Biochemist: The target is the PKD domain-containing protein from Humibacter ginsenosidimutans.

Target sequence: MSDLTSFYPSKPRASSEPDGWTVVGLDTNFMTDATVHTATGRLLNQQASVRFTPVGFVWDYGDGQRATTRTAGASWASLRVAEFSPTPTSHAYAATGTYDVQVIVVYTARYRLGSGAWRDVTGTLSLSAPTLKVIASDATTVLVRRDCAADPRGPGC

Starting binder: MRNVVITTIRVPPPVSERQLKYAVRLAIRFAGEYLLKDKRQELYLEPSEDGKELIVRLEVEEEEQ

Structural biologist: All structures and outcomes here are computed rather than measured, with each effect judged by comparing predicted interfaces.

Biochemist: The starting binder is our reference, the best design so far. What does the mutation V4E do?

Structural biologist: It scores below the reference. On the binder's first strand, E4 keeps the backbone hydrogen bond to target V144 and adds a salt bridge to target R146. Binder E59 and E61 lose theirs to that arginine, so the new charge may simply displace existing partners.

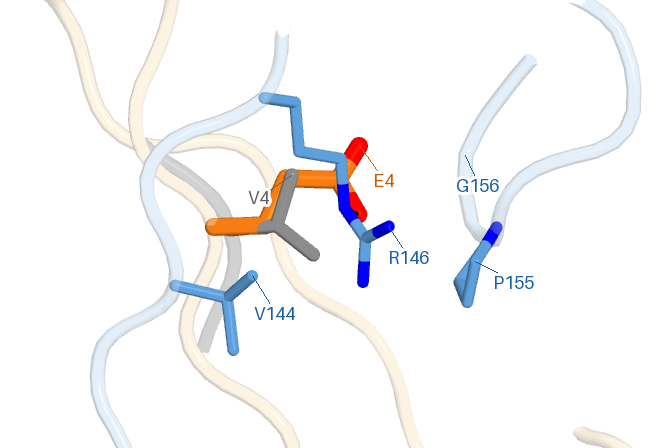
V4E near target V144 and R146, with the old side chain gray, the new one orange and target residues blue. Dashes in these pictures mark polar contacts in a single prediction; the text goes by what most predictions agree on, which may be fewer bonds.

Biochemist: What about I9H with R25Y?

Structural biologist: The pair also lands below the reference. On the strand, H9 still touches target A139 but loses W21. On the helix, Y25 trades a salt bridge with target E83 for contact with F84. Either loss could matter.

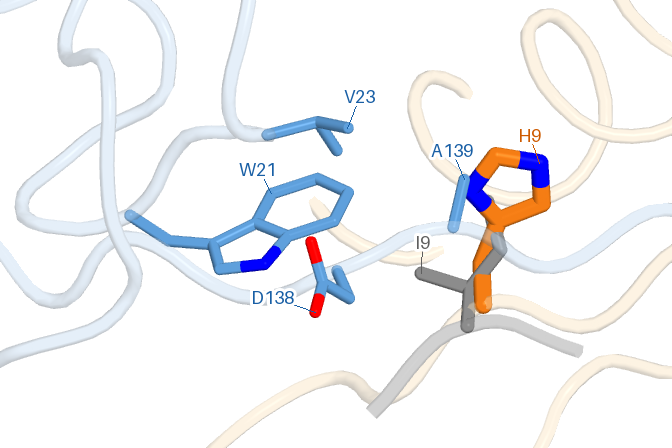
I9H beside target W21 and A139.

Biochemist: And T7R?

Structural biologist: That falls far below the reference. Binder T7 hydrogen-bonds to target T141, and a long, charged arginine may fit poorly where the strands pair. The mutant cannot be placed reliably, so its contacts are unknown.

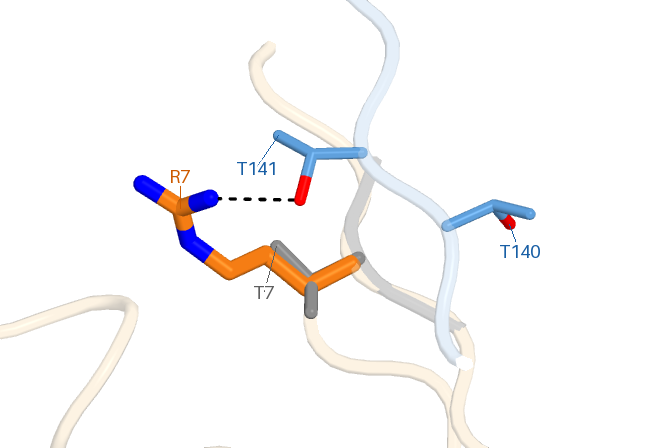
T7R beside target T140 and T141.

Biochemist: How do I6P and E61K fare together?

Structural biologist: They score far below the reference, with no dependable binding arrangement. Proline lacks the amide hydrogen that binder I6 can offer in pairing with target V142, while lysine reverses a charge that paired with target R146. I suspect the proline, but this step cannot separate them.

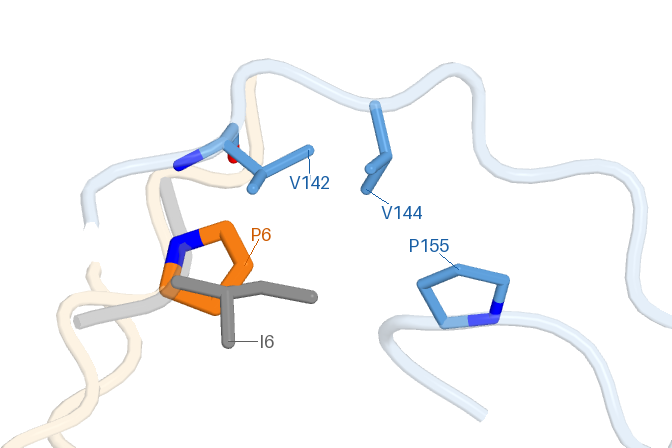
I6P near target V142 and V144.

Biochemist: The next step combines R2W, R10S, P12L and Y22H.

Structural biologist: It comes in below the reference. W2 spreads across the target's tail, including C148, P155 and C157. However, L12 loses target W21, and H22 keeps target P18 while giving up W76, E83 and F84. The added contact at the binder's tip apparently cannot offset losses elsewhere.

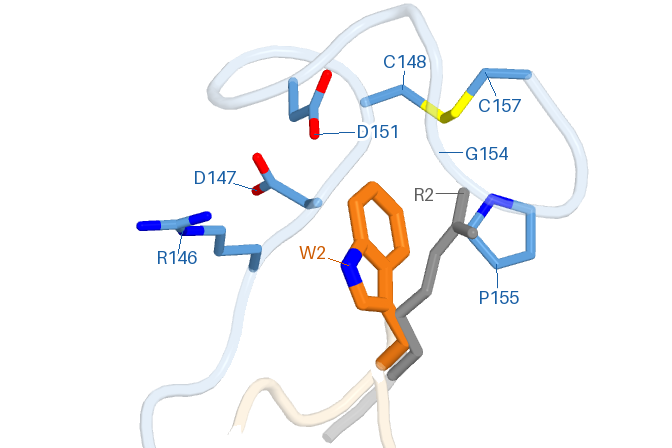
R2W among target R146, C148, P155 and C157.

Biochemist: What happens with E61D?

Structural biologist: It scores about level with the reference, which stays. The shorter side chain on the binder's third strand no longer reaches target R146, suggesting that this salt bridge contributes little.

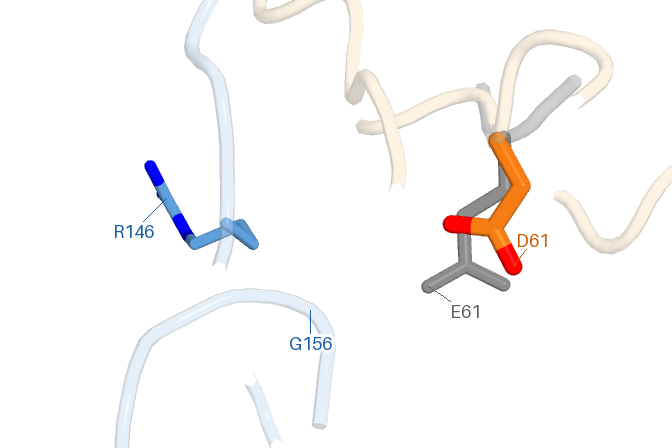
E61D with target R146 and G156.

Biochemist: And V4I plus Q19Y?

Structural biologist: Together they score below the reference. I4 keeps valine's contacts. On the helix, Y19 rests against target D19 and W21 but gives up the hydrogen bond to D19's backbone. That may be the cost, though neither mutation is isolated.

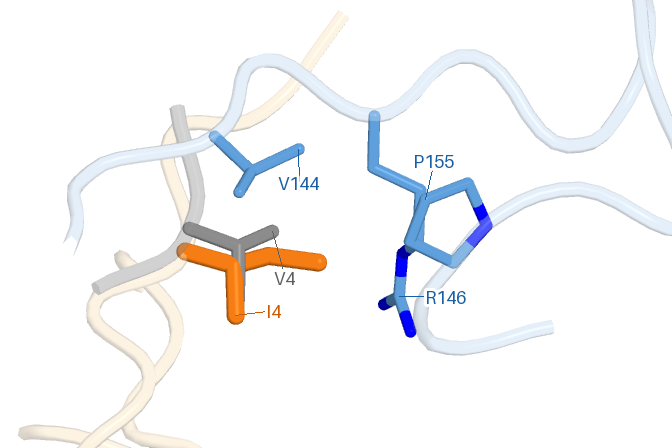
V4I beside target V144 and R146.

Biochemist: What do I6H and I9K give?

Structural biologist: A score far below the reference, and no trustworthy placement. Binder I6 lies against target V144, and binder I9 against target W21 and A139. Polar or charged replacements probably suit those nonpolar surfaces poorly.

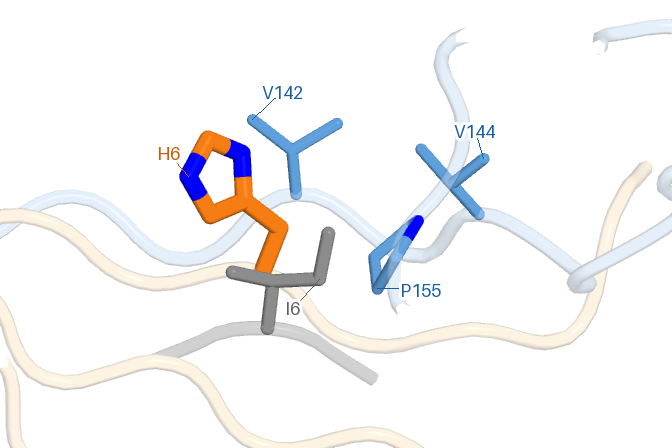
I6H near target V142 and V144.

Biochemist: How about T8I with P13F?

Structural biologist: This pair scores far above the reference and replaces it. I8 keeps the backbone bond to target T140. In the following loop, P13 only grazes target I135, and F13 finds no consistent partner. Binder Y34 gains contact with target T141 and L143, while binder P12 and F30 lose some packing. The local contacts do not explain so large a gain.

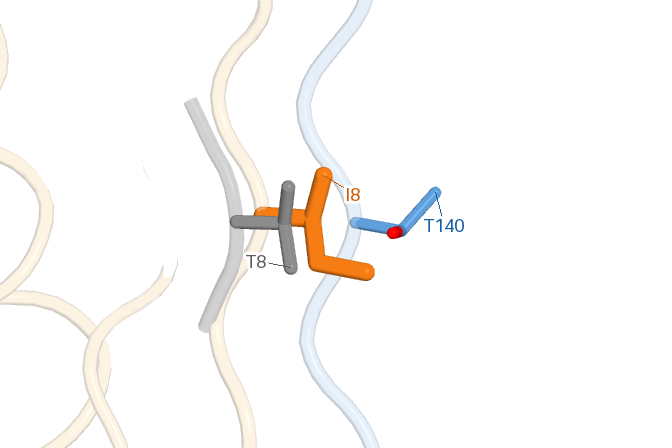
T8I beside target T140.

Biochemist: On that background, what about I6D, R10Y, Y22K and A23H?

Structural biologist: The set drops far below the new reference, and its position on the target is uncertain. Charges replace binder I6, which covers target V144, and binder Y22, which sits among target P18, W76 and F84. Histidine might also crowd target W21 where binder A23 fits. No single mutation can be blamed.

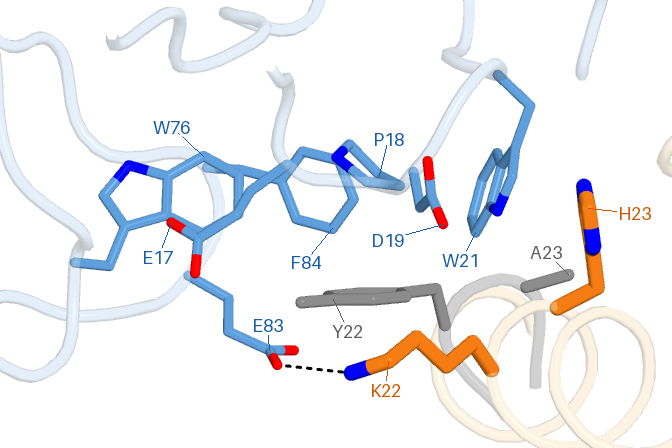
Y22K and A23H near target P18, W21, W76 and F84.

Biochemist: And R18W alone?

Structural biologist: It ends up below the reference. Arginine on the binder's helix touches target D19, whereas tryptophan makes no lasting contact. A positive side chain probably suits that acidic loop better.

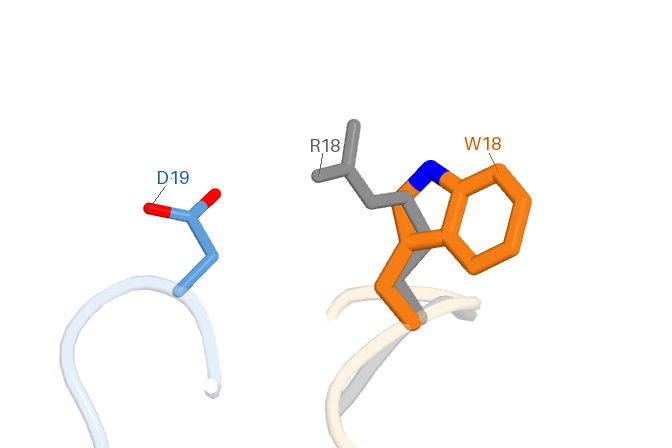
R18W near target D19.

Biochemist: What comes of V4T with R25A?

Structural biologist: That step scores below the reference. T4 preserves backbone pairing but stops leaning on target R146, and A25 cannot form the salt bridge to target E83. Binder I6 and L26 also lose packing, so the cost may be shared between strand and helix.

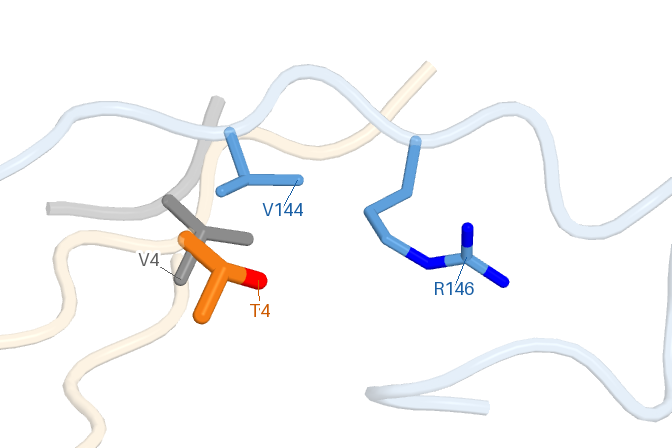
V4T beside target V144 and R146.

Biochemist: What does I9E do?

Structural biologist: It puts the design far below the reference. E9 makes backbone hydrogen bonds with target S137 and D138, but isoleucine's packing against target W21 and A139 is gone. Together with the histidine and lysine variants, this suggests that the position needs a hydrophobic side chain.

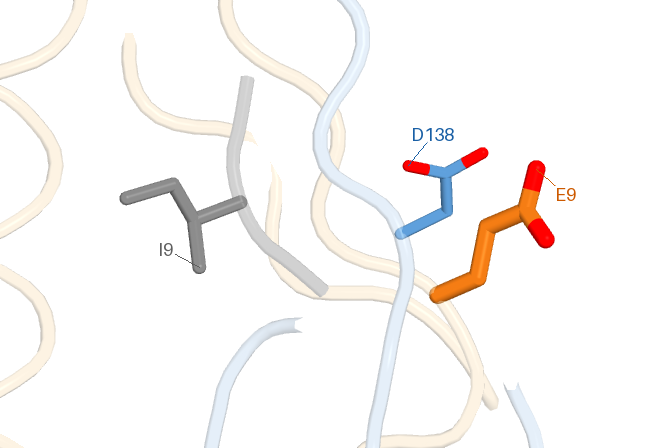
I9E near target D138, with the old binder laid onto the new pose.

Biochemist: And Q19N?

Structural biologist: Q19N scores above the reference and is carried forward. The shorter amide keeps the hydrogen bond to target D19's backbone and the contact with W21, and now also nestles against D19. Binder P12 regains target W21, and binder R18 forms a salt bridge with target E17. The helix may sit more favorably, although binder I9 and A23 lose some packing.

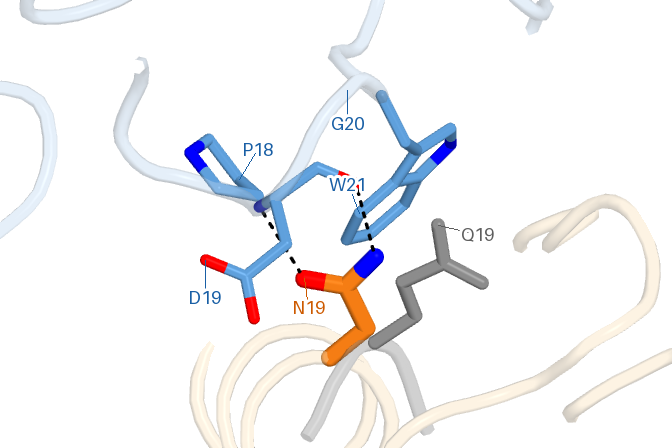
Q19N beside target D19 and W21.

Biochemist: What if I8T restores the threonine?

Structural biologist: The score is essentially unchanged, and the reference keeps I8. Either residue makes the backbone bond to target T140. This points to P13F as the likelier source of the earlier gain, though the background now differs.

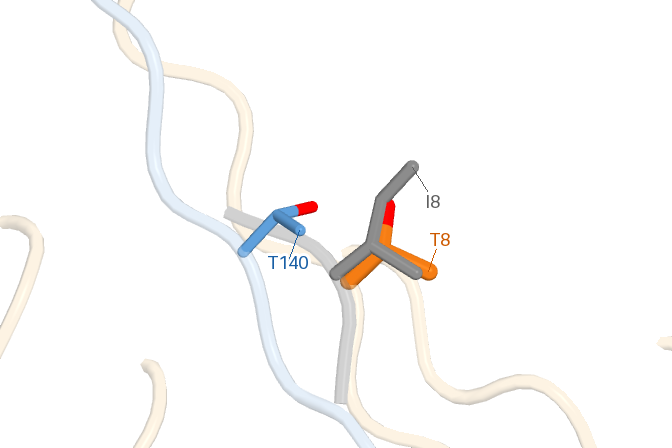
I8T beside target T140.

Biochemist: How do N3D, R10N, P12G and N19Y do?

Structural biologist: They score far below the reference, without a credible model of the complex. In the reference, binder N3 hydrogen-bonds to target R145, and binder P12 and N19 both touch target W21. Glycine could loosen the strand's end, and tyrosine may fit poorly in place of the small amide, but these remain guesses.

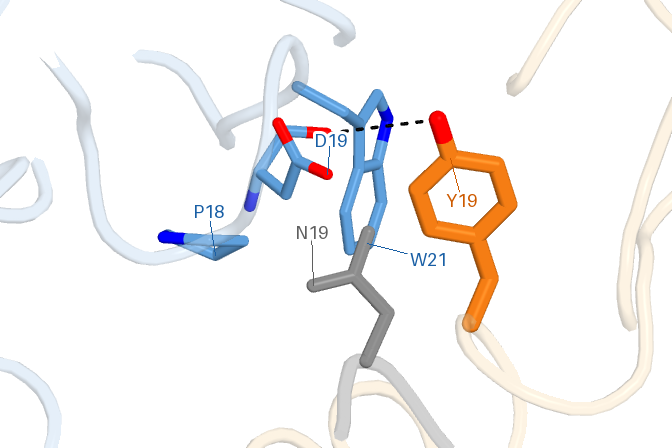
N19Y near target P18, D19 and W21.

Biochemist: And I8T together with S16K, I28F and D38V?

Structural biologist: This combination rises above the reference and takes its place. In the loop before the helix, K16 replaces serine's hydrogen bond to target D19 with a salt bridge and packing. Binder positions 28 and 38 have no stable target contact before or after, and T8 keeps its backbone bond. Binder I9 and A23 recover packing, while E59 and E61 lose their bridges to target R146. Lysine is a plausible contributor, but it is not tested alone.

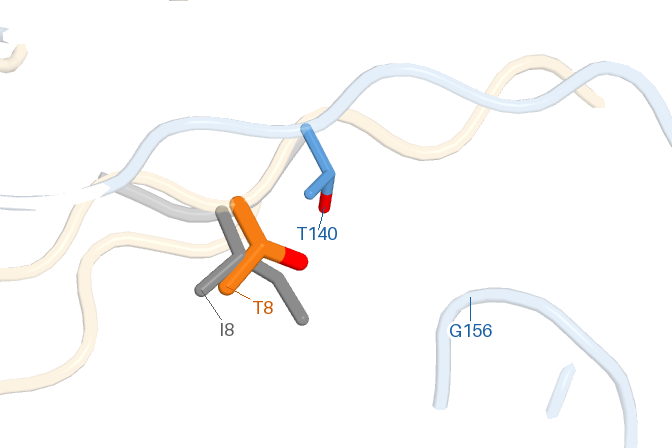
I8T with target T140 and G156.

Biochemist: What about E59T?

Structural biologist: It scores on a par with the reference and is not kept. By now E59, on the binder's third strand, only brushes target D147 and C148, and threonine has no regular partner, so there seems little to lose.

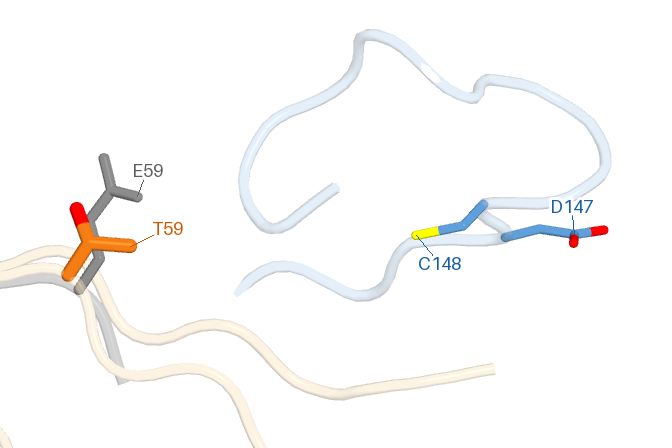
E59T near target D147 and C148.

Biochemist: Which design is best overall?

Structural biologist: The one carrying P13F, S16K, Q19N, I28F and D38V. It scores far above the start, and its interface is predicted with confidence.

Its sequence: MRNVVITTIRVPFPVKERNLKYAVRLAFRFAGEYLLKVKRQELYLEPSEDGKELIVRLEVEEEEQ

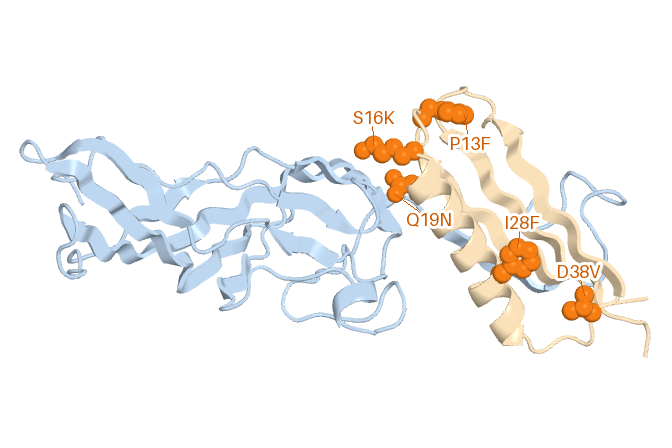
The final complex, with the target pale blue, the binder pale orange and side chains that differ from the start as orange spheres.

Biochemist: So what does this target want from a binder?

Structural biologist: The predictions favor a strand whose backbone at positions 4, 6 and 8 pairs with target V144, V142 and T140. Along it, they prefer valine at 4, threonine at 7 and hydrophobic isoleucine at 6 and especially 9, beside target W21. Position 8 accepts threonine or isoleucine. Phenylalanine at 13 accompanies a large gain for unclear reasons.

In and near the binder's helix, they favor positive side chains at 16 and 18 and a small amide at 19, all facing target D19. They also favor tyrosine at 22 against target W76 and F84, and arginine at 25 opposite target E83. The evidence for 6, 13, 16, 22 and 25 comes only from combined mutations.

The binder's salt bridges to target R146 appear dispensable. The predictions argue against proline in the paired strand, charges at 4, 6, 7 or 9, and bulky aromatics at 18 or 19.